# Substitutions in a two-helix minibinder for SECTM1

The starting design was a 63-residue minibinder, modelled with two helices lying against rodent secreted and transmembrane protein 1 (SECTM1).

Target sequence: MLTCSLASSVPAPRILSTLLLLAASLNAQNEIWDSPSCTEDVVSVLRGSPAVMACNISNAFTDVSIRLIAGGQDRTIFKEMPPGLFSRGGWQLQIQGGQAQLVIQDAQDAHAGLYFWQLHGRQRENKNITLNVSHRAQ

Starting binder: DNEEKEARILRKLIEIINTLAMIAYLIQQAAKASGEERRKYIRRIIELFENLIEIIKELEELA

Folding the sequences together gives this model.
Amino acid sequence: MLTCSLASSVPAPRILSTLLLLAASLNAQNEIWDSPSCTEDVVSVLRGSPAVMACNISNAFTDVSIRLIAGGQDRTIFKEMPPGLFSRGGWQLQIQGGQAQLVIQDAQDAHAGLYFWQLHGRQRENKNITLNVSHRAQ
Amino acid sequence: DNEEKEARILRKLIEIINTLAMIAYLIQQAAKASGEERRKYIRRIIELFENLIEIIKELEELA
Repeated sequence: MLTCSLASSVPAPRILSTLLLLAASLNAQNEIWDSPSCTEDVVSVLRGSPAVMACNISNAFTDVSIRLIAGGQDRTIFKEMPPGLFSRGGWQLQIQGGQAQLVIQDAQDAHAGLYFWQLHGRQRENKNITLNVSHRAQ
Repeated sequence: DNEEKEARILRKLIEIINTLAMIAYLIQQAAKASGEERRKYIRRIIELFENLIEIIKELEELA
């Protein structure tokens, strides 16, 4: 026992109260929770067509990270991107307020896969969106 | 660059503090709740601990 777990070398209720006050003063935002939502779990497009994936949270974004998992590889496309507009390798990421949109103007097989989004407002929230790129069959 | 690295480290330390404060808040809420509501708070607490692990890994990489 005892010794003091959280409570006993330094009073745990006072430590918890101090941490809560710090959180309140550091995160004076309208919402406690980011409440993430993305448009679809699966996006399917024809090869050569635009693809759009979007996610939002109820607070302003601190940053967004996006990784593409395809063919056994995990590639970081964007890492800790703040609000703004960013383009890289055929991906265009726009982050404004609590809205984030990833656009691929010309979707190719190399773009297909599992997009792992880390949405960072007050918390880190993870969302997955699968992009399927198909050739017109039939 | 040491200044950019220090800034990134500081931001992640602040993130840890904020995450710990949310966990403390959720523990208090879970203590007041019961049934499905309590389980909802416990799931959020677990998710926030997973966030802490990720932040610590990122700090280790910066070191």

On the binder's first helix, Lys12 and Glu15 paired with the target's Glu80 and Arg124, while Ala21, Met22, Tyr25 and Leu26 covered a patch including the target's Ala23, Ile32, Trp33 and Gln123. The second helix faced target residues Gln123 to Glu125, using Arg44, Leu48, Asn51 and Glu58.

All structures and binding outcomes here were predicted by computer, not measured. Each variant was built from, and compared with, the best design up to that point, called the template.

1. Incorporating Leu26→Arg reduced predicted affinity. On the first helix, leucine had rested against the target's Trp33, and the variant had no reliable placement. Arginine can stack on an aromatic ring, but here it was apparently a poor replacement for a compact nonpolar group.

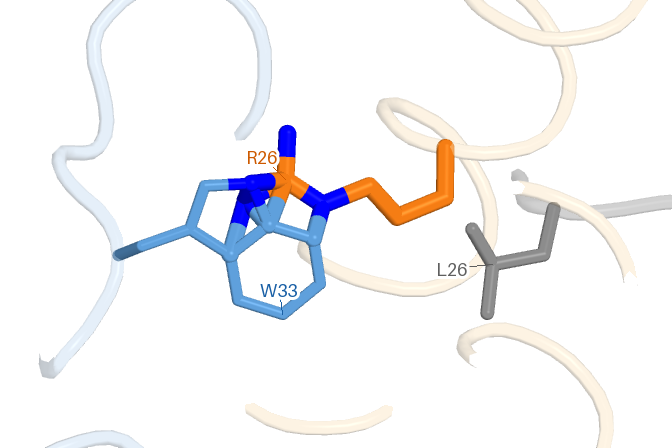
Leu26→Arg beside the target's Trp33, with the old side chain gray, the new one orange and target residues blue. Only one of the repeated predictions is pictured each time, with dashes for its possible hydrogen bonds; the description keeps to bonds found in a majority of the models.

2. The binder with Met22→Ser fell far below the template in predicted binding. Methionine had reached from the first helix to the target's loop residues Arg122 and Gln123. No convincing complex emerged with serine, which was probably too short and polar to fill that space.

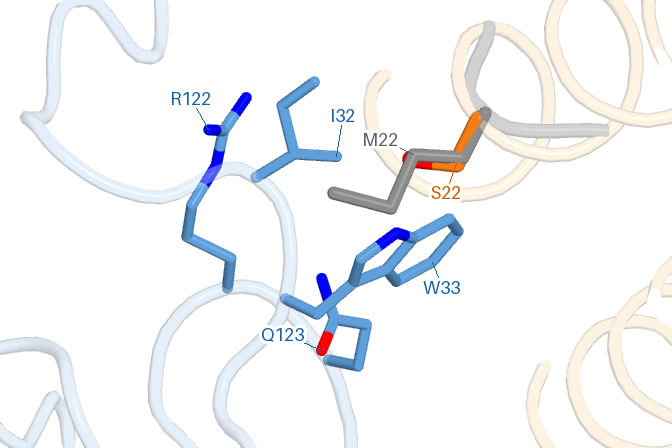
Met22→Ser, overlaid on the template's pose, with the target's Ile32, Trp33, Arg122 and Gln123.

3. When Met22→His was made, modelled binding went down. The fit against the target's Arg122 and Gln123 gave way to an uncertain pose. Histidine cost less than serine, perhaps because it kept some bulk, but both results suggested a preference for a long, flexible, nonpolar side chain.

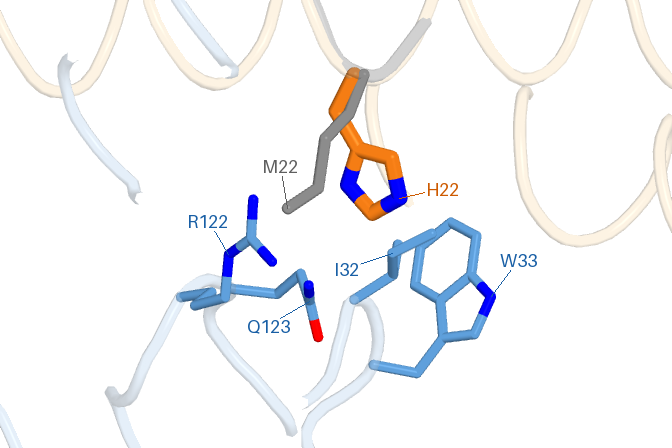
Met22→His, overlaid on the template's pose, near the target's Ile32, Trp33, Arg122 and Gln123.

4. The computed effect of Lys12→Glu was a large loss of binding. Lysine had formed a salt bridge with the target's Glu80, despite lying near the like-charged Arg124. Reversing the charge presumably turned that attraction to Glu80 into repulsion, and the model could not settle on a pose.

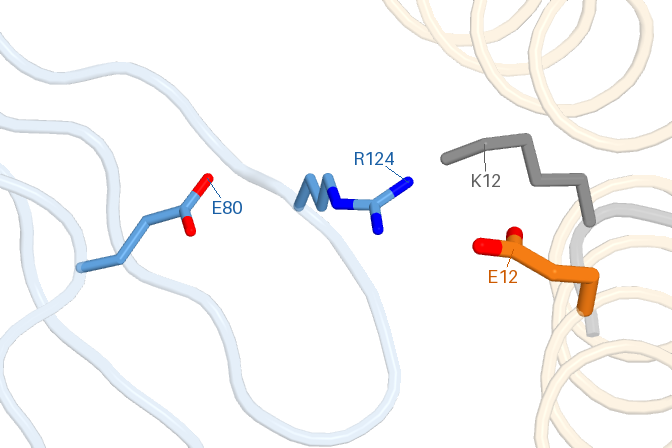
Lys12→Glu with the target's Glu80 and Arg124.

5. With Lys12→Tyr, predicted binding weakened sharply, again without a dependable pose. Tyrosine is neutral, so repulsion alone could not account for both results at this position. Their likely common cause was the missing salt bridge to the target's Glu80.

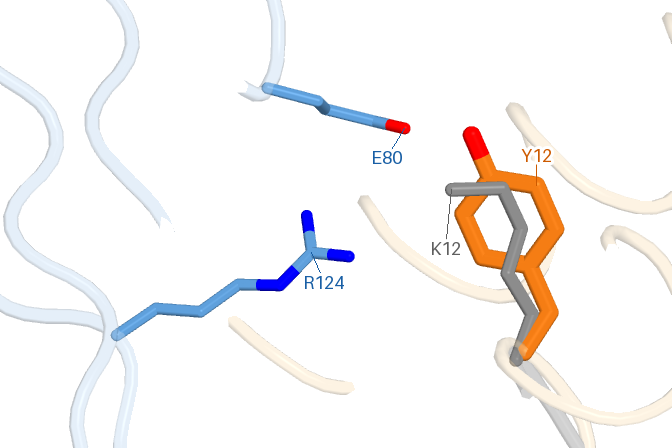
Lys12→Tyr, overlaid on the template's pose, near the target's Glu80 and Arg124.

6. Incorporating Leu26→Glu lowered predicted affinity and left the binder's position in doubt. Both charges had now fared worse than leucine, suggesting that its nonpolar contact with the target's Trp33 was useful in the starting pose.

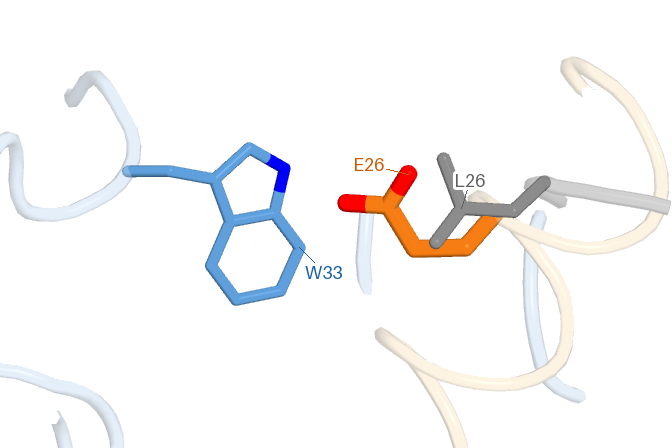
Leu26→Glu next to the target's Trp33.

7. The binder with Leu48→Ile was predicted to outbind the template by a wide margin. On the second helix, leucine had leaned on the target's Gln123, whereas isoleucine only grazed Arg124 and Glu125, and the whole binder shifted. Its Asn18 gained a hydrogen bond to the backbone of the target's Arg122, its Asn51 gained one to Asn126, and its Tyr25 came against Trp33. In exchange, the binder's Leu26 and Arg44 left Trp33, and its Glu15 no longer lay against Arg124, though their salt bridge survived. Isoleucine branches closer to the backbone than leucine, and that shape probably helped by allowing a better overall seating. This variant became the template.

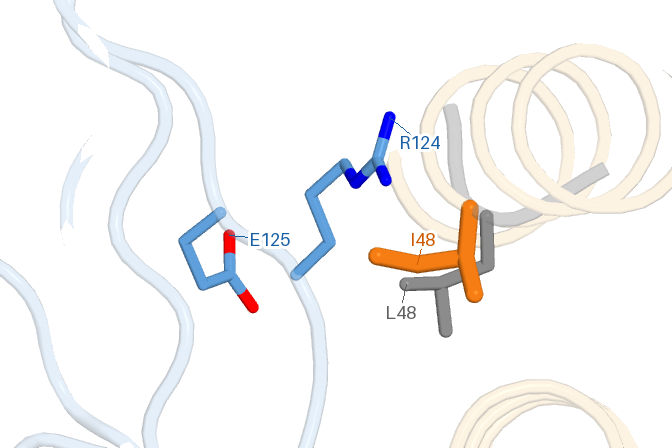
Leu48→Ile with the target's Arg124 and Glu125, the earlier binder overlaid on the new pose.

8. When Glu54→Arg was made, modelled binding dropped steeply. This second-helix glutamate had only brushed the target's Arg124, yet its replacement left no trustworthy pose. Charges act beyond touching distance, so placing another arginine near Arg124 plausibly replaced attraction with repulsion.

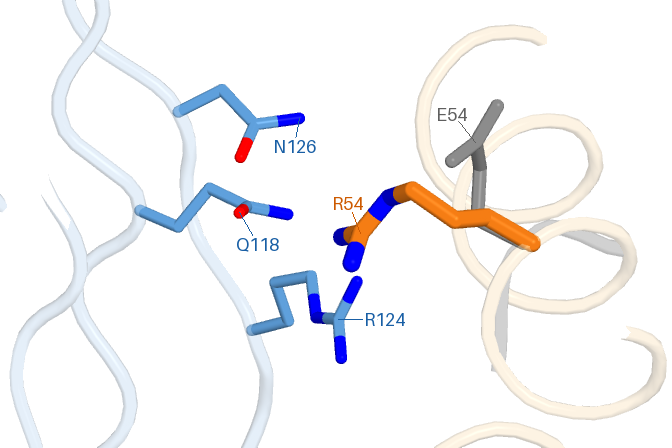
Glu54→Arg, overlaid on the template's pose, with the target's Gln118, Arg124 and Asn126.

9. The predicted effect of Arg44→Gln was much weaker binding. Arginine had tied the second helix to the target's Glu125 through a salt bridge, and the variant could not be docked with confidence. Being shorter and neutral, glutamine could not supply that pairing, and it may also have left the binder's Glu47 unshielded from Glu125.

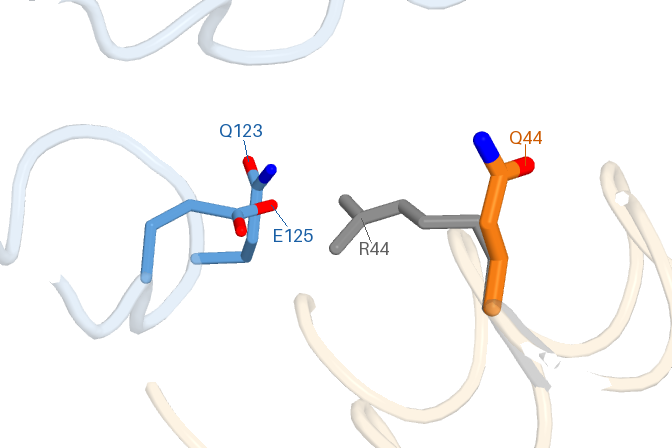
Arg44→Gln, overlaid on the template's pose, near the target's Gln123 and Glu125.

10. With Ala21→Val, computed binding fell heavily. In the shifted pose, this first-helix alanine nestled against the target's Ala28 and Trp33. Valine yielded no clear binding arrangement, probably because its extra methyl groups crowded a close fit.

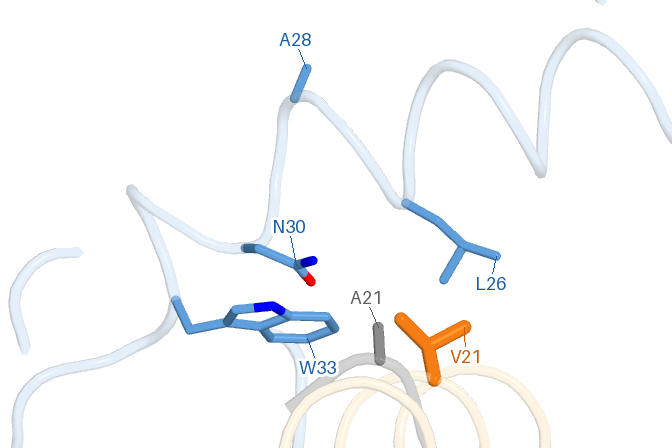
Ala21→Val among the target's Leu26, Ala28, Asn30 and Trp33.

11. Incorporating Asn51→Gln greatly reduced predicted affinity. From the second helix, asparagine had lain against the target's Arg124, hydrogen bonding to its backbone and to Asn126. Glutamine carries the same amide one carbon farther out, and its complex was too uncertain to interpret. The longer reach likely spoiled the hydrogen-bond geometry.

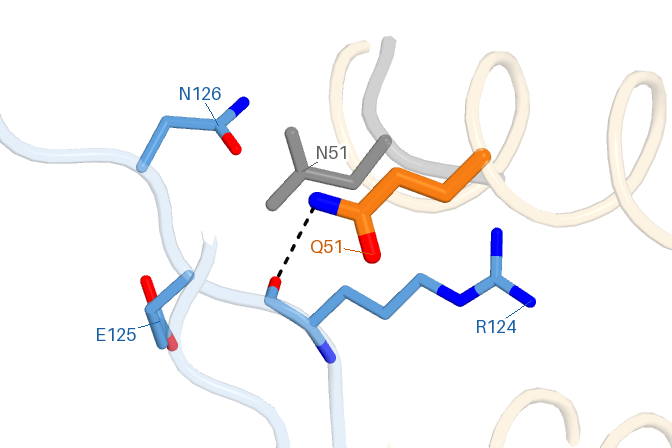
Asn51→Gln facing the target's Arg124, Glu125 and Asn126.

12. The binder with Lys12→Tyr, now alongside Ile48, badly underperformed the template in predicted binding. Lysine had kept its salt bridge to the target's Glu80 through the shift, and tyrosine once more produced no credible pose. The improved seating apparently still depended on that charge pair.

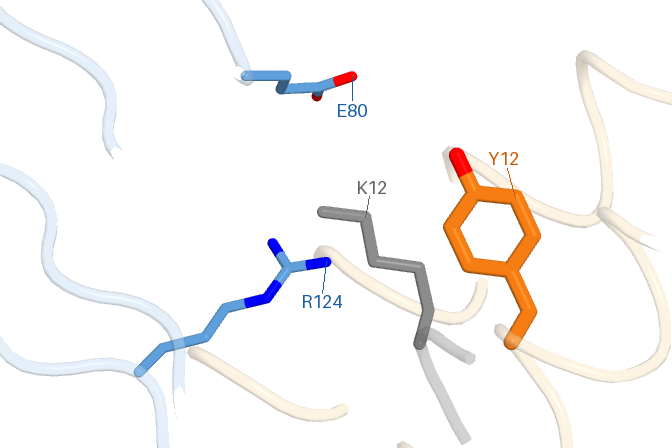
Lys12→Tyr in the Ile48 binder, with the target's Glu80 and Arg124.

13. When Tyr25→Glu was made, modelled binding went up. Tyrosine had rested on the target's Trp33; glutamate kept that contact and added a hydrogen bond to the same residue. A carboxylate can accept a hydrogen bond from tryptophan's ring NH while the carbons behind it lie against the ring, which may explain the gain. The substitution was carried into the template.

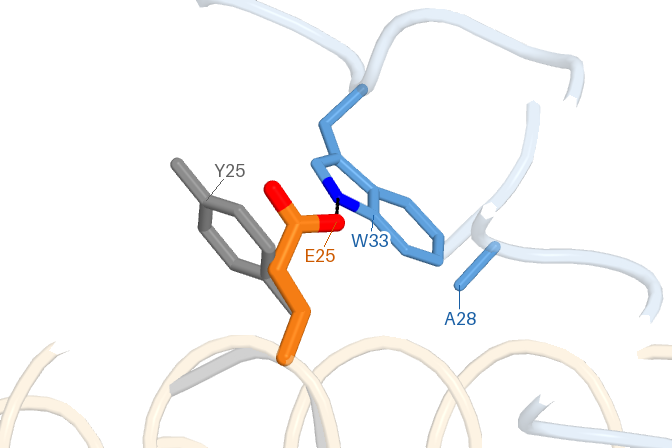
Tyr25→Glu with the target's Ala28 and Trp33, the earlier binder overlaid on the new pose.

14. The computed effect of Glu15→Gln was reduced binding. Glutamine preserved the contact with the target's His120 but gave up the salt bridge to Arg124. Elsewhere, the binder's Glu54 gained a hydrogen bond to the target's Asn126, and its Arg8 came near the like-charged Lys79. Because glutamine and glutamate are so similar in shape, the lost charge was the likeliest cause.

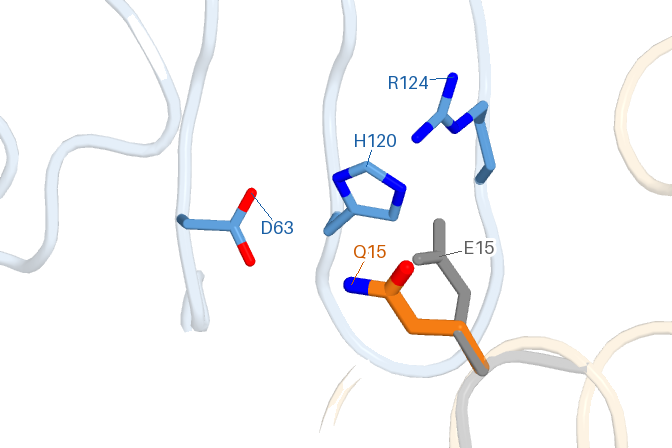
Glu15→Gln with the target's Asp63, His120 and Arg124, the earlier binder overlaid on the new pose.

15. With Leu20→Tyr, predicted binding weakened greatly. The binder's Leu20, on its first helix, had met the target's own Leu20, also in a helix. Tyrosine made no consistent contact with the target, suggesting that its rigid ring could not reproduce the fit between the leucines.

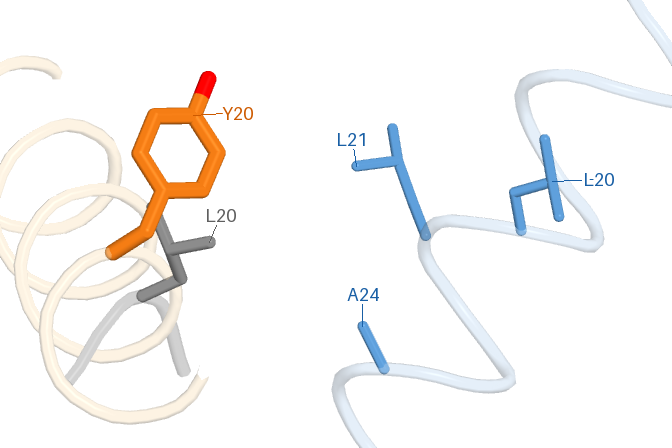
The binder's Leu20→Tyr near the target's Leu20, Leu21 and Ala24.

16. Incorporating Leu20→Phe decreased predicted affinity, though less than tyrosine had. Phenylalanine also lost the contact with the target's Leu20 and merely skimmed Ala23. Aromatic shape therefore seemed unsuitable here, with tyrosine's polar hydroxyl perhaps adding to the cost.

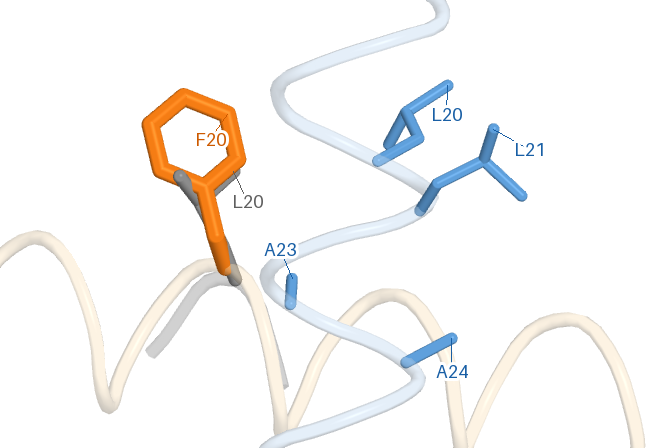
The binder's Leu20→Phe near the target's Leu20, Leu21, Ala23 and Ala24.

The best design overall was variant 13, carrying Tyr25→Glu/Leu48→Ile. It had a confidently modelled interface and was predicted to bind far better than the starting design.

Final binder: DNEEKEARILRKLIEIINTLAMIAELIQQAAKASGEERRKYIRRIIEIFENLIEIIKELEELA

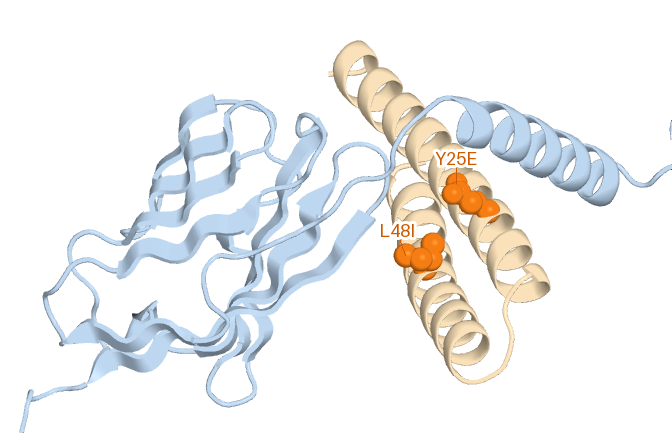
The final complex, with the target pale blue, the binder pale orange and the substituted side chains Glu25 and Ile48 as orange spheres.

For this target, the predictions favored complementary charges: the binder's Lys12 opposite the target's Glu80, Arg44 opposite Glu125, and Glu15 and Glu54 opposite Arg124, all salt bridges in the final model. The binder's Arg8 and Glu58 also paired with Glu80 and Arg124 respectively, but were never varied. Short amides suited the target's backbone, with the binder's Asn51 bonding to Arg124 and its untested Asn18 to Arg122.

Around the target's Trp33, the predictions favored a small Ala21, a flexible nonpolar Met22 and a hydrogen-bonding Glu25 on the binder. They also preferred leucine at binder position 20, against the target's helix, and isoleucine at 48, apparently for the pose it allowed. The changes they disfavored were removing or reversing the paired charges, lengthening Asn51, enlarging Ala21, making position 22 polar, putting an aromatic ring at 20 and, at least in the starting pose, placing a charge at 26.